# Editing a minibinder against a bacterial DUF5666 domain-containing protein

The target, a DUF5666 domain-containing protein: MSIFALILIATFTLLEPNLSYADNTKEQRKLSVKELCLVPSTEKLKGKEVRVYGQVSSIGDKRRAFLGNRINQVVDIVLTPIKEDKTHPGCYVSCPVKVPGEVCQHVNGKLHCREITSPELKANLETISRLKGGETITVKGILKEIQIIPLHSIGGQSKYIANPILLECSILEIGK

The starting minibinder, 69 residues long: MEIWLFDVDGRPGVIIDDGKIPVMTRSPRKIREAIRKVEENPSENQEEALRALREVLRKVEADPRYRDQ

The site lies mostly on the target's strands. The binder's first strand runs alongside target L151, H152 and S153, while binder P22 and M24 meet a patch around target S57, V78 and Y92. The binder's first helix reaches target D61, and its tail lies by target R63 and R64.

All structures and effects on binding here are computational predictions, not measurements. Each candidate is made from, and compared with, the best design so far, called the baseline.

## 1. P22L

Problem: With P22L, is predicted binding to the target tightened or loosened?

Solution: Greatly loosened, by the look of the prediction. Binder P22 sits in the loop before the third strand, resting against target Y92 and hydrogen-bonding through its backbone to target S57. With leucine, no reliable bound arrangement emerges. Proline's ring may hold the loop in a shape that suits both contacts. The baseline stays.

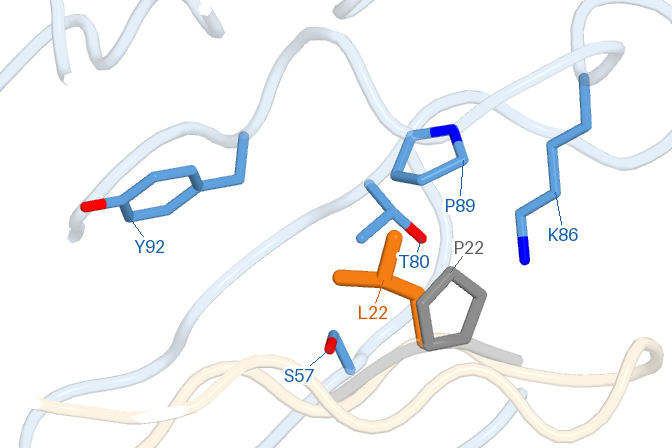
P22L, with the old side chain in gray, the new one in orange, and target residues including S57, T80 and Y92 in blue. The close-ups each come from a single predicted structure, whose polar contacts are dashed; a bond that most other predictions lack is treated as absent in the text.

## 2. W4Q

Problem: Could you check whether W4Q is expected to give the target a stronger partner than the baseline?

Solution: Yes, a stronger predicted partner. In the binder's first strand, tryptophan lies across target L151, H152, S153, Q157 and K159. Glutamine touches only L151 and S153 but hydrogen-bonds to the serine, and binder I3 gains a backbone bond with target I154. A slimmer, polar side chain may let the strands pair more fully. W4Q is carried forward.

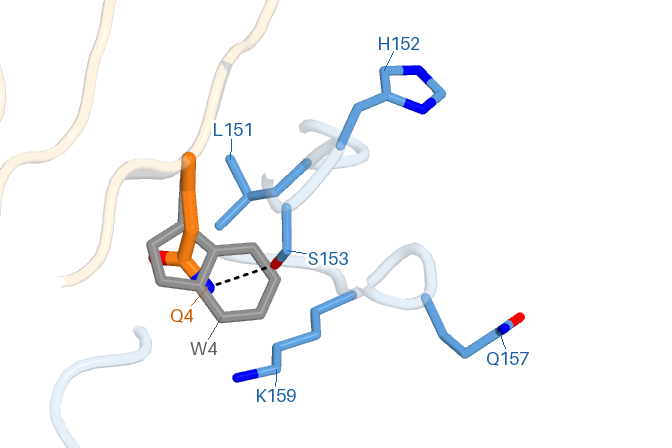
W4Q beside target L151, H152, S153, Q157 and K159.

## 3. Q69K

Problem: Is the Q69K candidate predicted to strengthen or weaken binding?

Solution: Neither; predicted binding stays about the same. The binder's last residue, Q69, touches target D61 and hydrogen-bonds to the backbone of target K62. Lysine finds no lasting partner, which suggests that these terminal contacts contribute little. The baseline keeps glutamine.

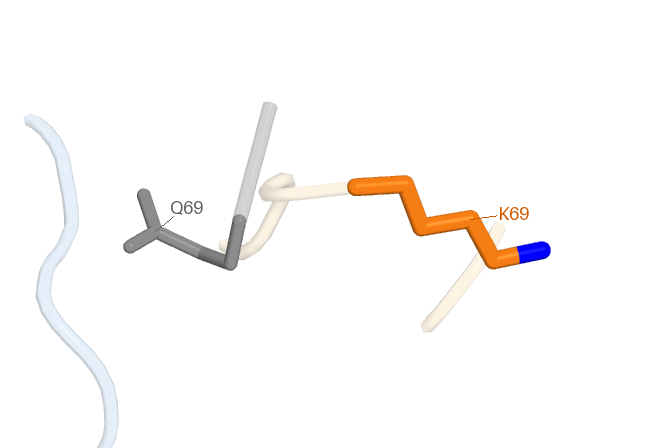
Q69K, with the old binder overlaid on the new pose and no target residue near enough to draw.

## 4. I3F

Problem: What's the verdict on I3F?

Solution: Unfavourable, with weaker predicted binding. This first-strand position keeps its backbone bond to target I154, but phenylalanine loses isoleucine's packing against that residue. The hydrogen bond from binder Q4 to target S153 also goes, as do those from binder R29 to target I59 and D61. The ring may fit poorly enough to shift the binder. I3 stays.

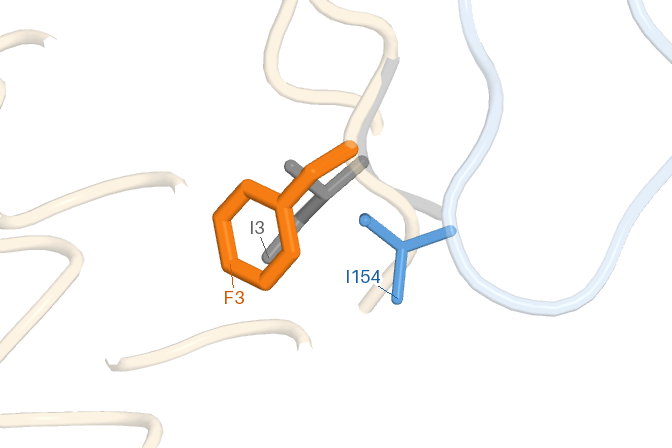
I3F next to target I154.

## 5. L5A

Problem: Does L5A tighten or loosen the modelled binding?

Solution: It loosens it sharply in the prediction. Binder L5, in the first strand, pairs its backbone with target H152, and the alanine candidate cannot be placed on the target with confidence. Alanine could make the same bond, so the missing side-chain bulk is a likelier cause, perhaps because it supports the strand. The edit is dropped.

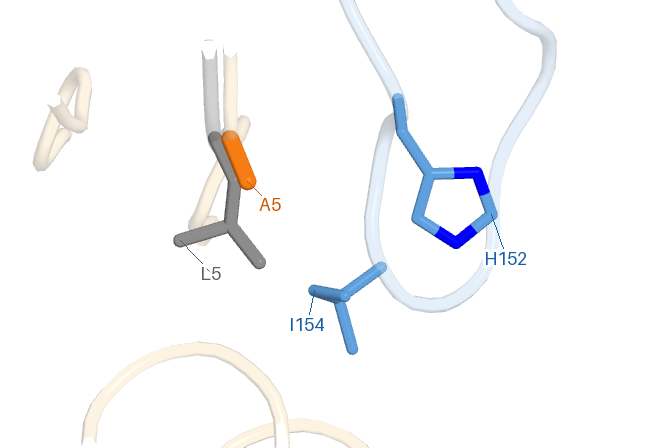
L5A with target H152 and I154.

## 6. L5I

Problem: Would L5I give the target a stronger predicted partner than the baseline?

Solution: No, a roughly equivalent one, as computed. Isoleucine preserves the backbone bond to target H152, although binder N45 loses touch with target I154. Set beside the alanine result, this suggests that position 5 needs hydrophobic bulk but tolerates different branching. The baseline keeps leucine.

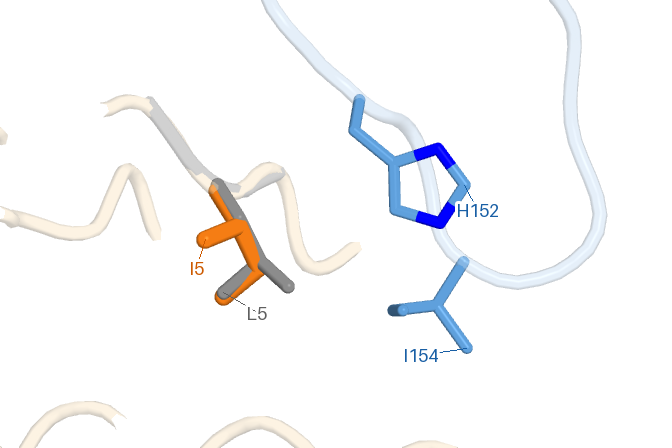
L5I with target H152 and I154.

## 7. P22A and M24D

Problem: Are P22A and M24D together predicted to strengthen or weaken binding?

Solution: They are predicted to weaken it greatly. In the baseline, binder P22 rests on target Y92, and M24 in the third strand nestles among target V78, Y92, I161 and N163. The candidate has no dependable pose. Alanine may relax the loop, and aspartate brings a charge to a largely hydrophobic patch, but this pair cannot separate the two effects. Neither edit is kept.

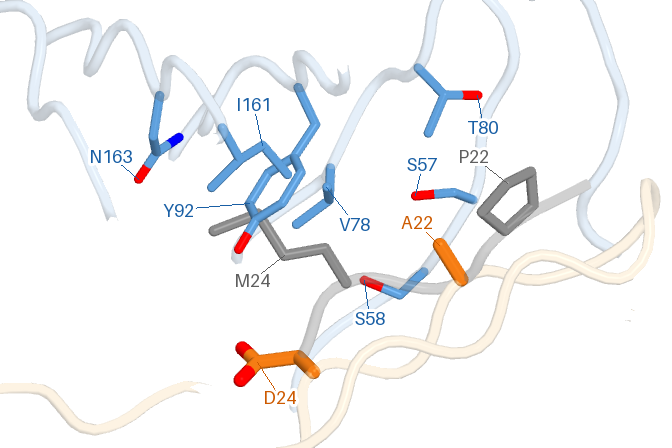
P22A and M24D among target residues including S57, V78, Y92 and I161.

## 8. P22L

Problem: What's the verdict on P22L now that the baseline carries W4Q?

Solution: Very unfavourable, with far weaker predicted binding. Proline's contacts with target S57 and Y92 again give way to an uncertain placement. The extra pairing along the binder's first strand apparently cannot compensate for changing this loop. P22 stays.

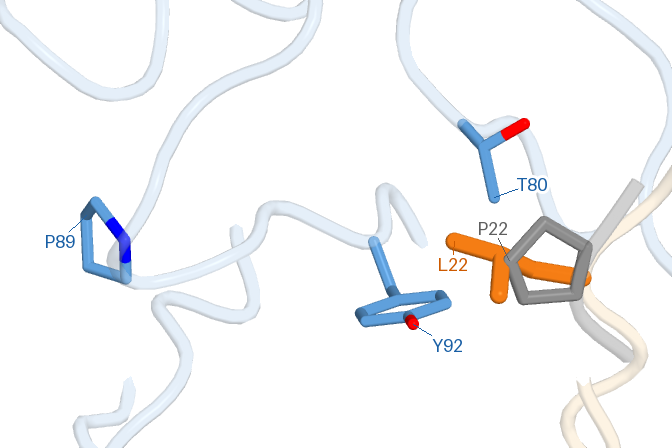
P22L near target T80, P89 and Y92.

## 9. R65K

Problem: With R65K, is computed binding tightened or loosened?

Solution: Loosened, going by the prediction. In the binder's tail, R65 pairs its backbone with target R64 and leans on target F66, despite lying near the positive target R63. Lysine keeps that repulsion while losing both useful contacts, and binder S27 and R29 lose hydrogen bonds around target D61. Conserving the charge does not conserve the fit, and the baseline stands.

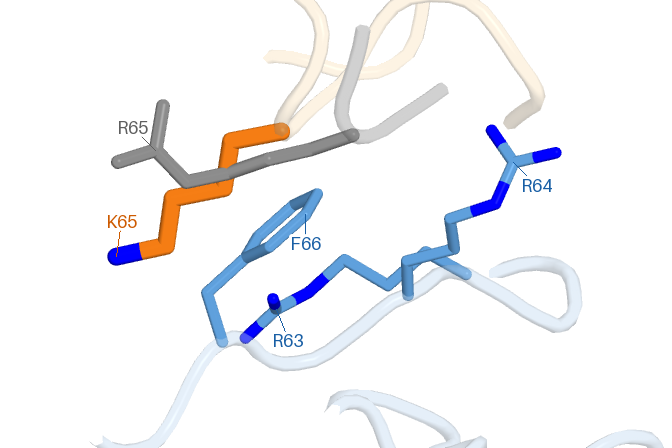
R65K beside target R63, R64 and F66.

## 10. M24F

Problem: Could you check whether M24F makes a stronger predicted partner than the baseline?

Solution: Yes, a stronger partner is predicted. Phenylalanine retains the third strand's backbone bonds to target S57 and S58 and its packing against V78, Y92 and I161, while trading target N163 for I149. A broad, rigid ring plausibly fills this hydrophobic patch better than flexible methionine. M24F joins the baseline.

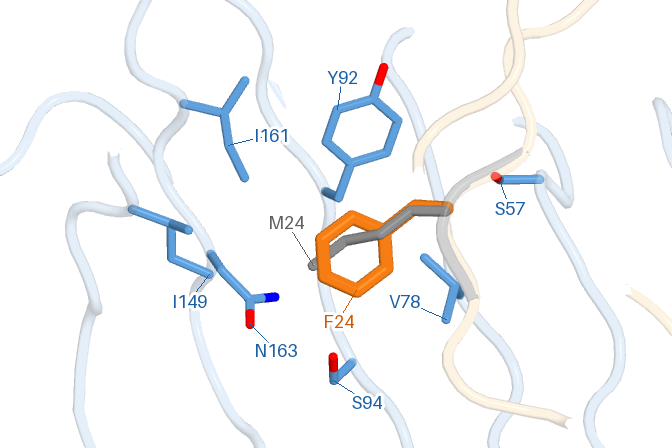
M24F among target residues including V78, Y92, I149 and I161.

## 11. P22A

Problem: Is P22A alone predicted to strengthen or weaken binding?

Solution: It is predicted to weaken it severely. Where proline meets target S57 and Y92, alanine leaves no trustworthy pose, even with binder F24 nearby. A small replacement fares as badly as a large one, which points to proline's backbone constraint more than its size. The edit is discarded.

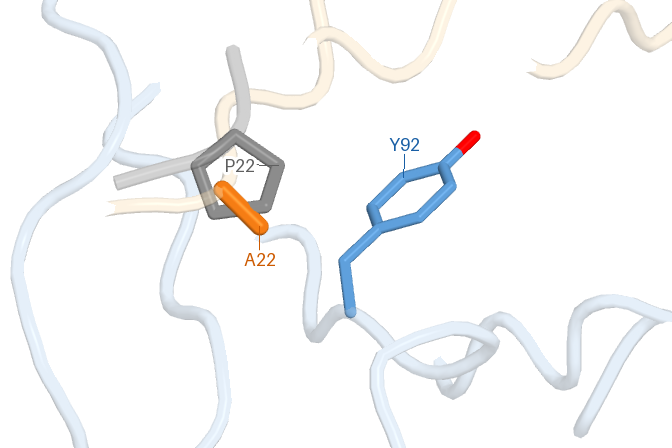
P22A next to target Y92.

## 12. V60N

Problem: What's the verdict on V60N?

Solution: Unfavourable: expected binding is weaker. Neither residue at this position in the binder's second helix makes lasting contact with the target. Elsewhere, binder S27 loses its hold on target G60 and D61 while other contacts appear. The effect seems indirect, perhaps because polar asparagine disturbs the binder's own packing. V60 stays.

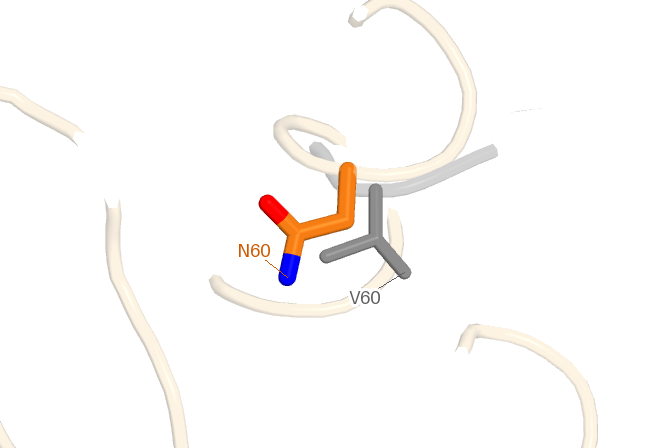
V60N, with no target residue close enough to show.

## 13. K30I

Problem: Does K30I tighten or loosen predicted binding?

Solution: It tightens it, by the look of the model. In the binder's first helix, lysine only grazes target I59, and isoleucine brushes S58, I59 and G60 just as lightly. Binder I15 also loses contact with target I161. These changes do not explain the gain. K30I is carried forward.

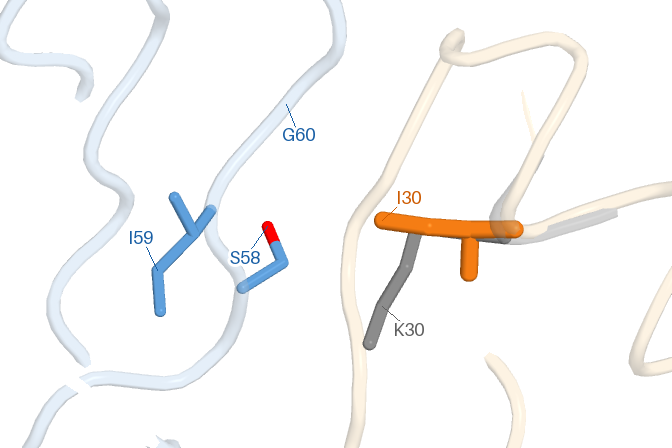
K30I near target S58, I59 and G60.

## 14. D68G

Problem: Is D68G expected to give the target a stronger partner than the baseline?

Solution: No, the predicted partner is about equivalent. Neither aspartate nor glycine at this tail position steadily engages the target, and a new contact between binder I21 and target Q55 brings no evident benefit. The baseline keeps D68.

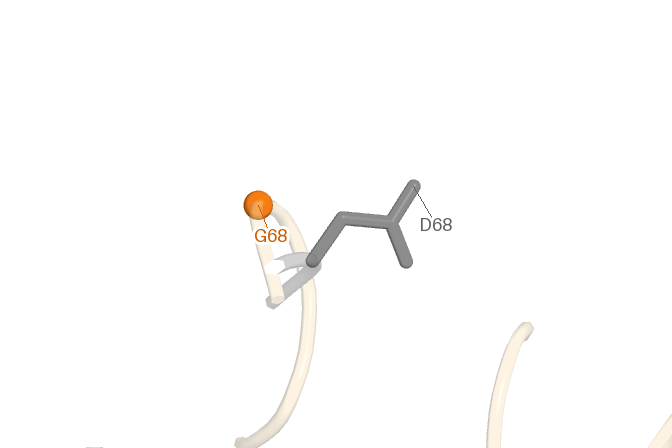
D68G, with no target residue within drawing range.

## 15. V8A

Problem: Is the V8A candidate predicted to strengthen or weaken binding?

Solution: It is predicted to weaken it. Both side chains touch target I149 from the binder's first strand, but alanine offers less hydrophobic surface. That loss seems to outweigh a new hydrogen bond from binder D9 to target Q147 and a contact between binder I21 and target Q55. V8 stays.

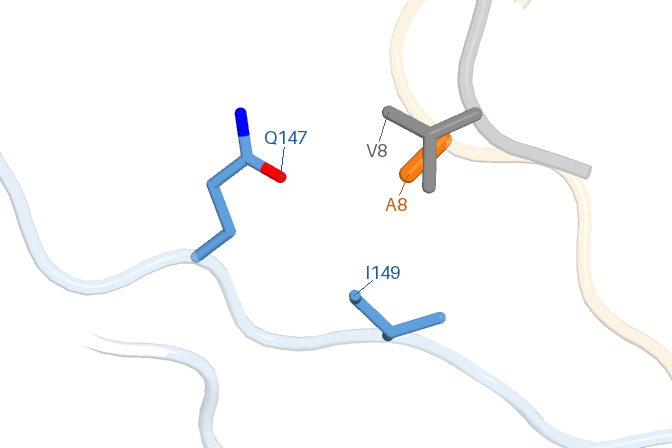
V8A beside target Q147 and I149.

## 16. P64F and R65E

Problem: What's the verdict on P64F together with R65E?

Solution: Favourable: predicted binding improves. In the binder's tail, P64 only skims target R64, whereas F64 bonds to it through the backbone and lies against target R64, F66 and I71. Binder E65 gives up arginine's contact with F66, keeps the backbone pairing with R64 and forms a salt bridge with target R63. Added packing and complementary charge are both plausible causes, and neither edit is tested alone. Both enter the baseline.

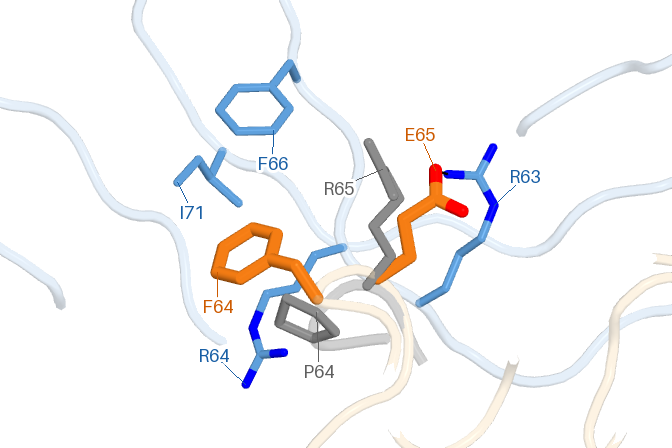
P64F and R65E with target R63, R64, F66 and I71.

## 17. F64W

Problem: With F64W, is modelled binding tightened or loosened?

Solution: Seemingly neither, in the prediction. Tryptophan keeps phenylalanine's contacts and adds target A65, but binder R67 now sits near the like-charged target R64. The changes may cancel, or phenylalanine may already cover the useful surface. F64 stays.

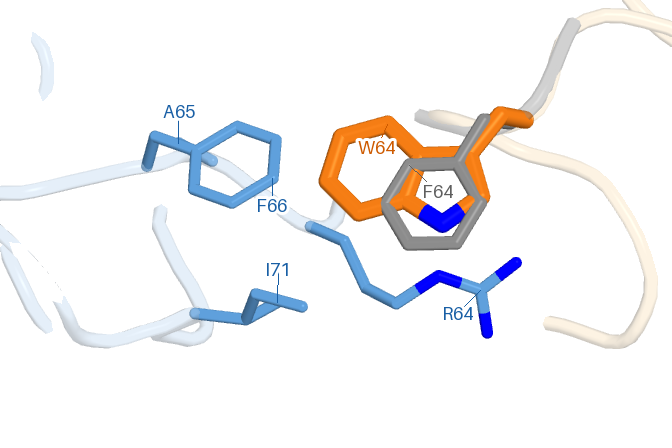
F64W with target R64, A65, F66 and I71.

## What the target wants from a binder

The best design is candidate 16, which carries W4Q, M24F, K30I, P64F and R65E and is predicted to bind far better than the start.

Its sequence: MEIQLFDVDGRPGVIIDDGKIPVFTRSPRIIREAIRKVEENPSENQEEALRALREVLRKVEADFEYRDQ

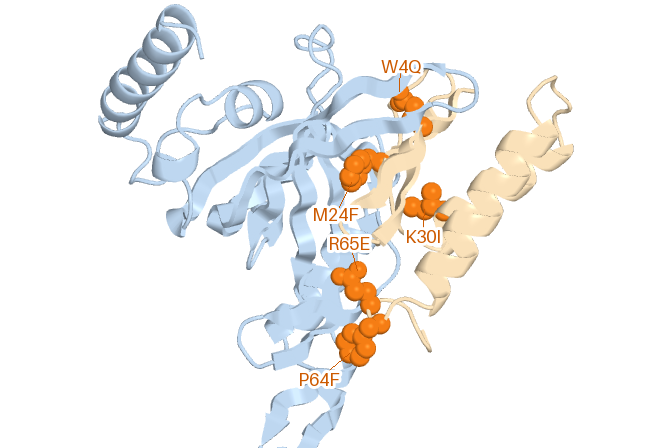
The final complex, with the target in pale blue, the binder in pale orange and side chains that differ from the start as orange spheres.

Along the binder's first strand, the predictions favor backbone pairing with target H152 and I154, supported by isoleucine at 3, a slim, polar glutamine at 4, leucine or isoleucine at 5, and valine at 8 against target I149. At the patch around target Y92, they favor proline at binder position 22 and an aromatic ring at 24.

In the tail, they favor an aromatic residue at 64 against target F66 and I71, combined with glutamate at 65 opposite target R63. Isoleucine at 30 and valine at 60 are also preferred despite little direct contact, while the edits at 68 and 69 matter little.

The predictions argue most strongly against replacing P22 or shrinking L5 to alanine. They also disfavor phenylalanine at 3, alanine at 8, asparagine at 60 and lysine at 65.